The binder covers a surface where a helix lies beside the exposed edge of a β-strand, with loops and a further strand nearby. This surface belongs to the small subunit of a bacterial acetolactate synthase.

Target sequence: MRHIIAILLQNEAGALTRVAGLFSTRGYNIESLAVAPTDDPTVSRLTLVTKGSDQVIQQIVNQLNKLIDVVNVLDMTRGEHLERELVLLRLKLDPAHTDAVRGHVVRSGGRVLDPAADGFVVELTASEAEVNSFVAELGRRAELLEVVRSGALGISRSARPLRARPAPASA

Starting minibinder, 64 residues: GLSITEKLEIVIKEFESKGEKIISLNLFRVSDNIYKANIDVKYKDKDGKDRYKHVQIELKEDSQ

Modelled complex:
Amino acid sequence: MRHIIAILLQNEAGALTRVAGLFSTRGYNIESLAVAPTDDPTVSRLTLVTKGSDQVIQQIVNQLNKLIDVVNVLDMTRGEHLERELVLLRLKLDPAHTDAVRGHVVRSGGRVLDPAADGFVVELTASEAEVNSFVAELGRRAELLEVVRSGALGISRSARPLRARPAPASA
Amino acid sequence: GLSITEKLEIVIKEFESKGEKIISLNLFRVSDNIYKANIDVKYKDKDGKDRYKHVQIELKEDSQ
């Protein structure tokens, strides 16, 4: 089963290594991982997408919460949440098909970022499934020269934002 | 063979061993056993000035 997990992590050397090491040592799956600083420069947010049983995911969450660098963890999978993934595609277009491709990009909710003759760059921000469909469809209409994906970002629809907090009591 | 998580850990450790700081990282699957990572890194040049680089790598999961 697919799980999407938000992790608040100290923005220090070694922190990301310890998270990656936890996964490698225990053989946990990573489907995608997106890491960037928050508005607090001392804290980064990770969005991890992984596949596993509920029991394995509970182990992952428990183990993450034990890491000194991890300030908070939220499994958003079963709660109401929003997901978005950014994709950038560089296309090689036949000039005869440029208008059709542009139309498809716009209808999908994307945009053309660079119509340059040496590469046609488009963008979409959508769900993972919509991004997958977009890449597949454009790959049938044009040659995909470059595919760049952010991985999924997730945010809970809960009224409580994910923030640094004291370590919780044991579950 | 090495899994994607093992290869990712090695890459992250290499940046850290050089004293380079990962600012952001995006790991995503391109095909069944091929992943790409886009990594923004802060480092010091030979004069000690902060510099930034964008690194894209491909990680191929070894068979099984």
């Amino acid at each position: 089963m697919r799980h999407i997990i938000a992790i608040l992590l100290q923005n220090e050397a070694g922190a990301l290594t310890r998270v990656a090491g936890l996964f490698s040592t225990r053989g946990y799956n990573i489907e995608s991982l997106a890491v960037a600083p928050t508005d607090d420069p001392t804290v980064s947010r990770l969005t991890l997408v992984t596949k596993g049983s509920d029991q394995v995911i509970q182990q992952i969450v428990n183990q993450l919460n034990k890491l000194i660098d991890v300030v908070n963890v939220l499994d958003m999978t079963r709660g109401e949440h929003l997901e978005r993934e950014l994709v950038l595609l560089r296309l090689k277009l036949d000039p005869a098909h440029t208008d059709a491709v542009r139309g498809h990009v716009v209808r999908s909710g994307g945009r053309v970022l660079d119509p340059a003759a040496d590469g046609f760059v488009v963008e979409l921000t959508a769900s993972e499934a919509e991004v997958n469909s977009f890449v597949a469809e454009l790959g049938r209409r044009a040659e995909l020269l470059e595919v760049v994906r952010s991985g999924a970002l997730g945010i809970s629809r809960s009224a409580r934002p994910l923030r640094a907090r004291p370590a919780p009591a044991s579950a | 063979g090495l899994s994607i998580t093992e290869k990712l850990e090695i890459v992250i450790k290499e940046f850290e061993s050089k004293g380079e700081k990962i600012i952001s990282l995006n790991l995503f699957r391109v095909s069944d056993n091929i992943y790409k990572a886009n990594i923004d890194v802060k480092y010091k040049d030979k004069d000690g000035k902060d510099r930034y680089k964008h690194v894209q790598i491909e990680l191929k999961e070894d068979s099984q």

The binder's helix rests against the target's helix, and its first strand pairs with the target's strand at L33 and V35. Each variant is built on, and compared with, the best design so far, called the parent. All structures and binding effects here are computed, not measured, and may be mistaken.

## Variant 1: E6Q

Q: Binder E6, in the helix, rests against target S24. What happens when E6Q removes its charge?

A: Predicted affinity is about the same, and the parent stays. Q6 only grazes target S24, while binder E9 adds contact there. The charge at this position seems to matter little.

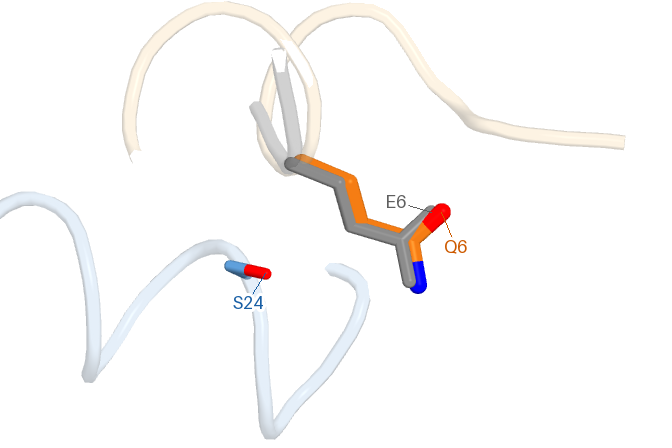
E6Q beside target S24, with the old side chain in gray, the new one in orange and target residues in blue. The close-ups each come from a single predicted structure, whose polar contacts are dashed; the description keeps to bonds found in a majority of the models.

## Variant 2: E16M and R29E

Q: Binder E16, in the helix, hydrogen-bonds to target T17 and the backbone of target G14. Binder R29, in the first strand, forms a salt bridge with target E31. How do E16M and R29E fare together?

A: The predicted effect is strongly negative. M16 touches target T17 without the hydrogen bonds, and binder E29 puts a negative charge near target E31. Either the lost bonds or the repulsion could be responsible.

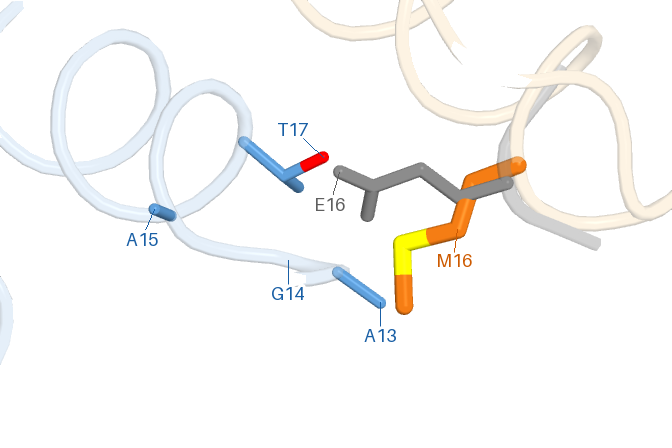
E16M with target A13, G14, A15 and T17.

## Variant 3: S24T

Q: The binder's own S24, in the first strand, lies against target A36. What does the extra methyl group of S24T do?

A: The variant scores above the parent and replaces it. T24 touches the same alanine, so no new partner explains the gain. Threonine's branched side chain favors strand conformations and may steady the binder's pairing edge.

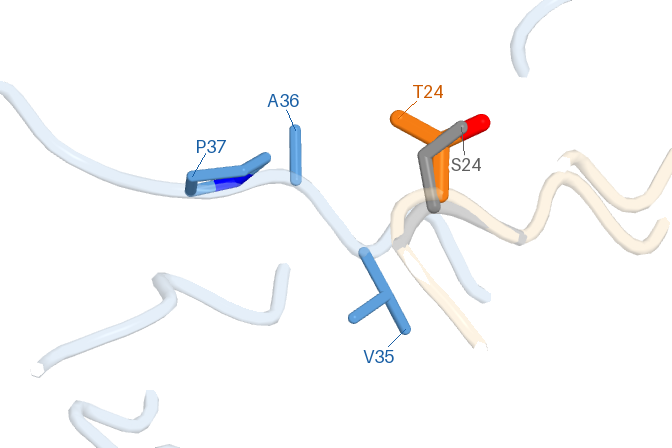
Binder S24T with target V35, A36 and P37.

## Variant 4: I12R

Q: Binder I12, in the helix, sits against target L16 and T17. What follows from I12R?

A: The variant scores far below the parent, and the model cannot place it reliably on the target. A long, charged arginine probably suits this close, largely nonpolar contact poorly.

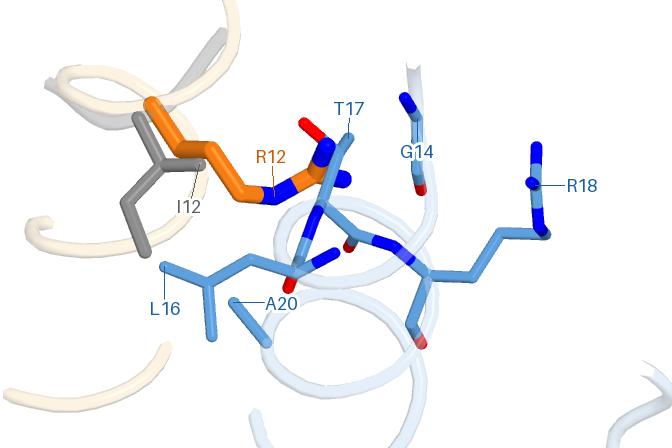
I12R laid onto the parent's pose, near target L16, T17 and A20.

## Variant 5: E9S and K13R

Q: In the binder's helix, E9 touches target A20 and G21 and hydrogen-bonds to target S24, while K13 touches target T17. What do E9S and K13R change?

A: The modelled interaction is essentially unchanged, so neither is kept. S9 reaches only target A20, and R13 meets target T17 as lysine did. The glutamate's hydrogen bond looks dispensable, unless arginine makes up for it.

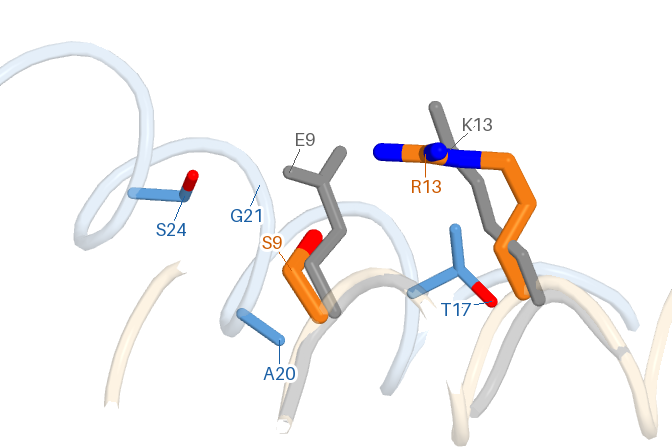
E9S and K13R with target T17, A20, G21 and S24.

## Variant 6: E9K and T24S

Q: E9K reverses the charge facing target A20, G21 and S24, and T24S restores the binder's serine beside target A36. How does the pair compare?

A: Predicted affinity is lower. K9 shifts to target T17 and G21, binder S24 still touches target A36, and binder L25 loses contact with target L33. Undoing the helpful threonine may be explanation enough, leaving lysine's own effect uncertain.

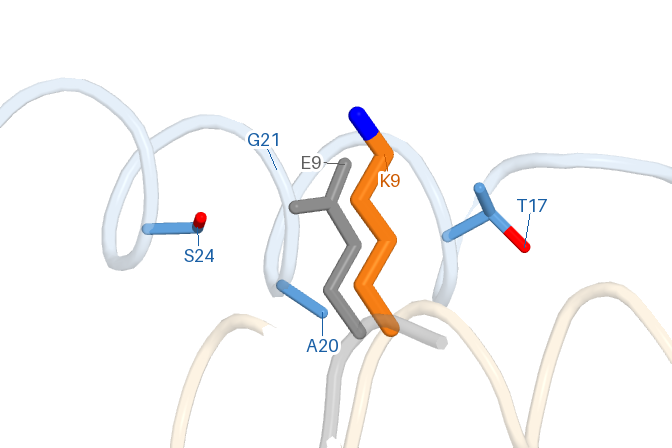
E9K with target T17, A20, G21 and S24.

## Variant 7: T5W and L27D

Q: Binder T5, in the helix, contacts target F23, S24 and I30. Binder L27, in the first strand, lies against target I30 and L33 and pairs with the L33 backbone. What comes of T5W with L27D?

A: The pair is expected to hurt badly, and no dependable binding arrangement emerges. Tryptophan may be too bulky, and aspartate brings charge to a hydrophobic patch while favoring strands poorly. Either could suffice.

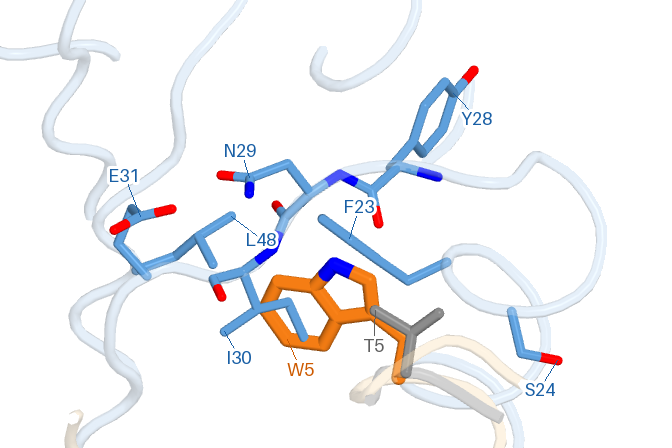
T5W laid onto the parent's pose, near target F23, S24 and I30.

## Variant 8: T24W and Y35I

Q: Binder T24 touches target A36, and binder Y35, in the second strand, hydrogen-bonds to the backbone of target I30. What is the effect of T24W with Y35I?

A: The modelled interaction gets much weaker. W24 still meets target A36, but neighboring binder I23 loses target P37, perhaps through crowding. I35 lacks tyrosine's hydroxyl and only brushes target I30. Binder R29 picks up a hydrogen bond to that backbone, apparently too little to compensate.

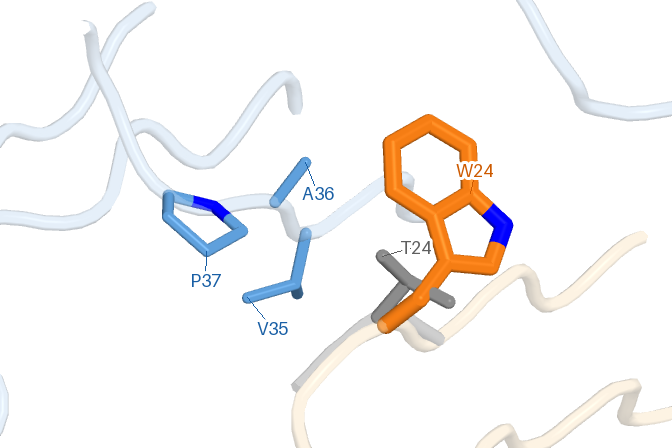
T24W with target V35, A36 and P37.

## Variant 9: E16G and L25V

Q: Binder E16 bonds to target G14 and T17. Binder L25, in the first strand, contacts target L33 and V35 and pairs with the V35 backbone. What happens with E16G and L25V?

A: Predicted affinity is much lower. G16 makes no lasting contact, and glycine may loosen the helix. V25 keeps its pairing and contact with target V35 but no longer reaches target L33. Both losses plausibly contribute.

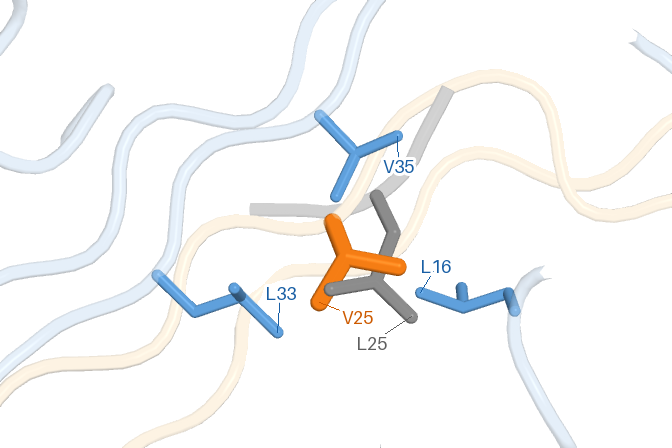
L25V with target L16, L33 and V35.

## Variant 10: L8I and F28Y

Q: Binder L8, in the helix, lightly touches target I30 and L33. Binder F28, in the first strand, lies against target V148 and R149. How do L8I and F28Y fare?

A: The variant scores level with the parent, which stays. I8 grazes only target I30. Binder Y28 keeps the ring's contacts and adds hydrogen bonds to the backbone of target V147 and R149. Those bonds may be worth little, or L8I may offset them.

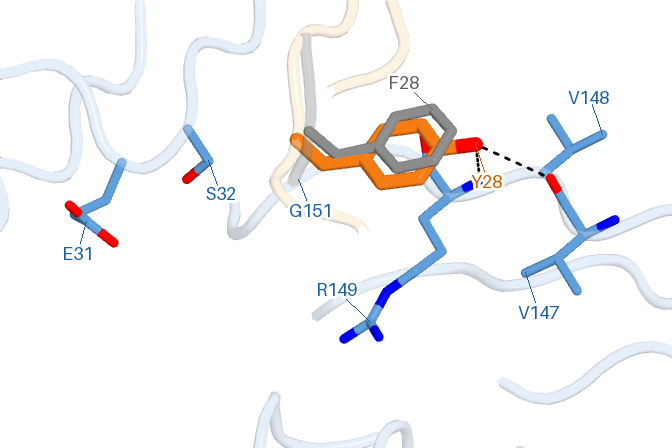
Binder F28Y with target V147, V148 and R149.

## Variant 11: I12S

Q: I12S puts a small, polar side chain where binder I12 meets target L16 and T17. What is the result?

A: The predicted effect is negative. S12 hydrogen-bonds to the side chain and backbone of target T17 but loses target L16. Together with I12R, this suggests that nonpolar contact matters more here than polar bonding.

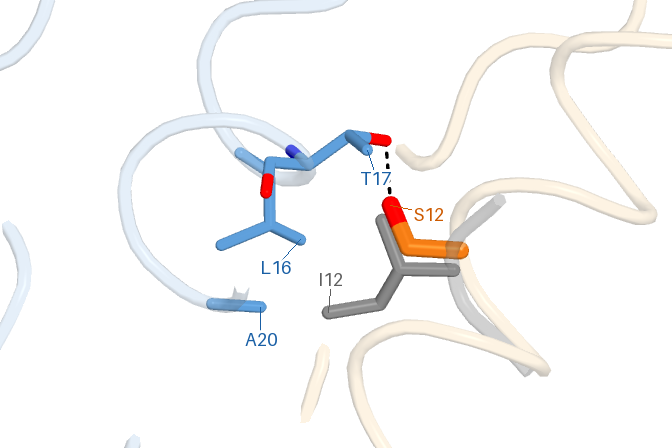
I12S with target L16, T17 and A20.

## Variant 12: E16D and F28Y

Q: E16D shortens the binder's acid that bonds to target G14 and T17, and F28Y again adds a hydroxyl to the ring beside target V148 and R149. What does this combination do?

A: The modelled interaction gets stronger, and both substitutions enter the parent. D16 keeps the hydrogen bonds, possibly with less flexibility to give up on binding. Binder Y28 keeps the ring's contacts and bonds to the backbone of target V147. The earlier tie involving F28Y hints at a role for aspartate, but neither is tested alone.

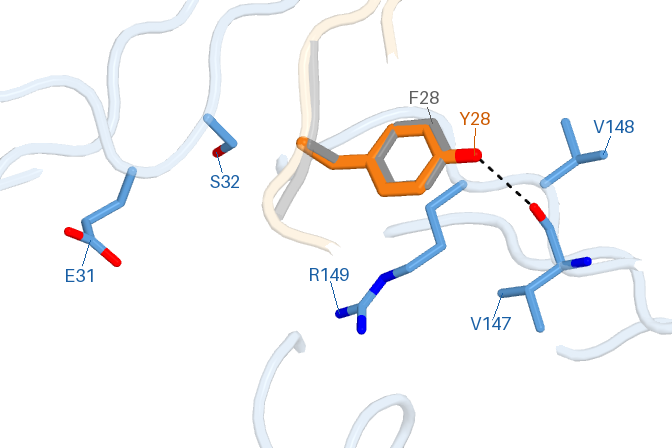
Binder F28Y with target V147, V148 and R149.

## Variant 13: L25A and N26S

Q: Binder L25 contacts target L33 and V35, and its strand neighbor N26 touches target S150 and hydrogen-bonds to its backbone. What if L25A and N26S shrink both?

A: The predicted effect is severely negative, with the binder's position left uncertain. Alanine probably leaves a hydrophobic gap, and serine may be too short to reach target S150. Their shares cannot be separated.

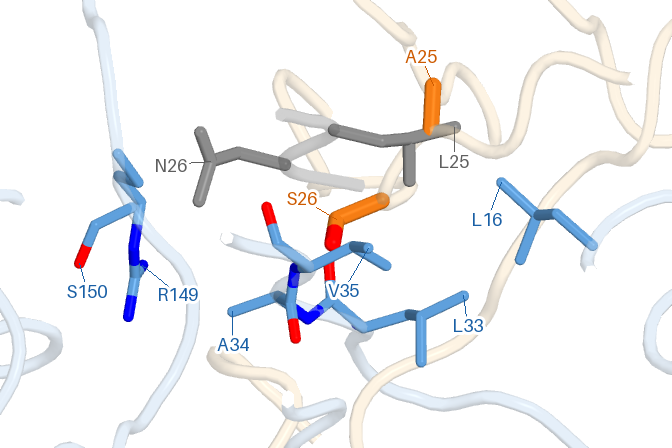
L25A and N26S laid onto the parent's pose, near target L33, V35 and S150.

## Variant 14: E9I and K21H

Q: Binder E9 touches target A20, G21 and S24, hydrogen-bonding to the serine. Binder K21, in the first strand, touches target N11 and bonds to its backbone. How do E9I and K21H compare?

A: They score far below the parent, and the model finds no trustworthy placement. Branched isoleucine may fit poorly between the helices, or histidine may lack lysine's reach to the target's loop.

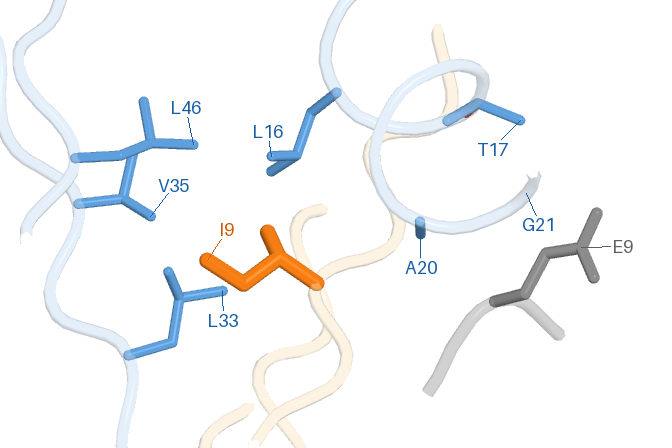
E9I laid onto the parent's pose, near target T17, A20 and G21.

## Variant 15: T5A and E9H

Q: Binder T5 contacts target F23, S24 and I30, and binder E9 faces target A20, G21 and S24. What do T5A and E9H bring?

A: Predicted affinity is higher, and this becomes the parent. A5 touches only target F23. H9 gives up the hydrogen bond but spreads across target T17, A20, G21 and S24. Its flat ring may suit these small residues, while alanine favors the binder's helix. Either could supply the gain.

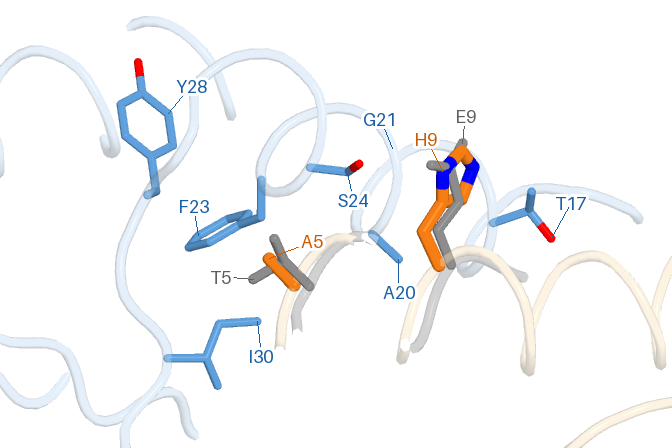
E9H and T5A with target T17, A20, G21, F23 and S24.

## Variant 16: H9F and Y28N

Q: Binder H9 spans target T17, A20, G21 and S24. Binder Y28 touches target R149 and bonds to the backbone of target V147. What follows from H9F with Y28N?

A: The modelled interaction gets far weaker, and no reliable complex is found. Phenylalanine is larger and less polar than histidine, while asparagine lacks tyrosine's ring and reach. Either mismatch could be the cause.

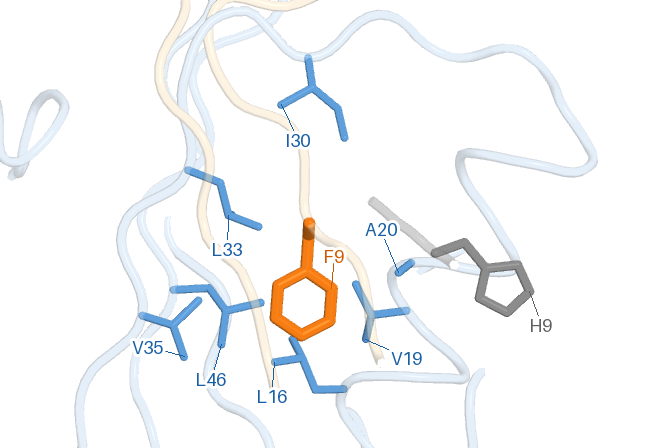
H9F laid onto the parent's pose, near target L16, A20 and L33.

## The resulting design

The best design is variant 15, which carries T5A, E9H, E16D, S24T and F28Y. It scores far above the start, and its interface is predicted with confidence.

Final sequence: GLSIAEKLHIVIKEFDSKGEKIITLNLYRVSDNIYKANIDVKYKDKDGKDRYKHVQIELKEDSQ

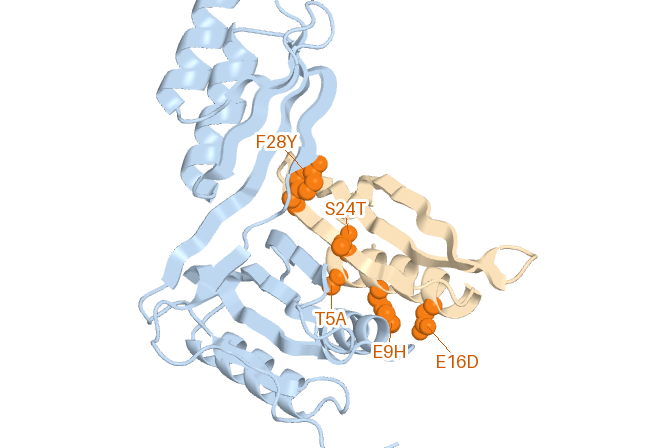
The final complex, with the target in pale blue, the binder in pale orange and side chains that differ from the start as orange spheres.

## What this target wants

Along the target's helix, the predictions favor a nonpolar binder residue at 12, such as isoleucine, against target L16 and T17, and an acid at 16 that hydrogen-bonds to target T17. Alanine at binder position 5 and histidine at 9 do well together, while the charge at 6 seems optional.

Along the target's strand, they favor backbone pairing through binder L25 and L27, with those leucines facing the hydrophobic patch around target L33, and threonine at binder position 24 beside target A36. Around this core, the best model keeps binder K21 at target N11, binder N26 at target S150, binder Y28 at target V147 and R149, binder R29 at target E31, and binder Y35 at target I30.

The clearest things to avoid are arginine or serine at binder position 12. Evidence from paired substitutions also argues, less firmly, against tryptophan at 5 or 24, isoleucine or phenylalanine at 9, losing the acid at 16, shrinking 25 or 28, and negative charge at 27 or 29. Added hydrogen bonds alone do not ensure higher predicted affinity on this surface.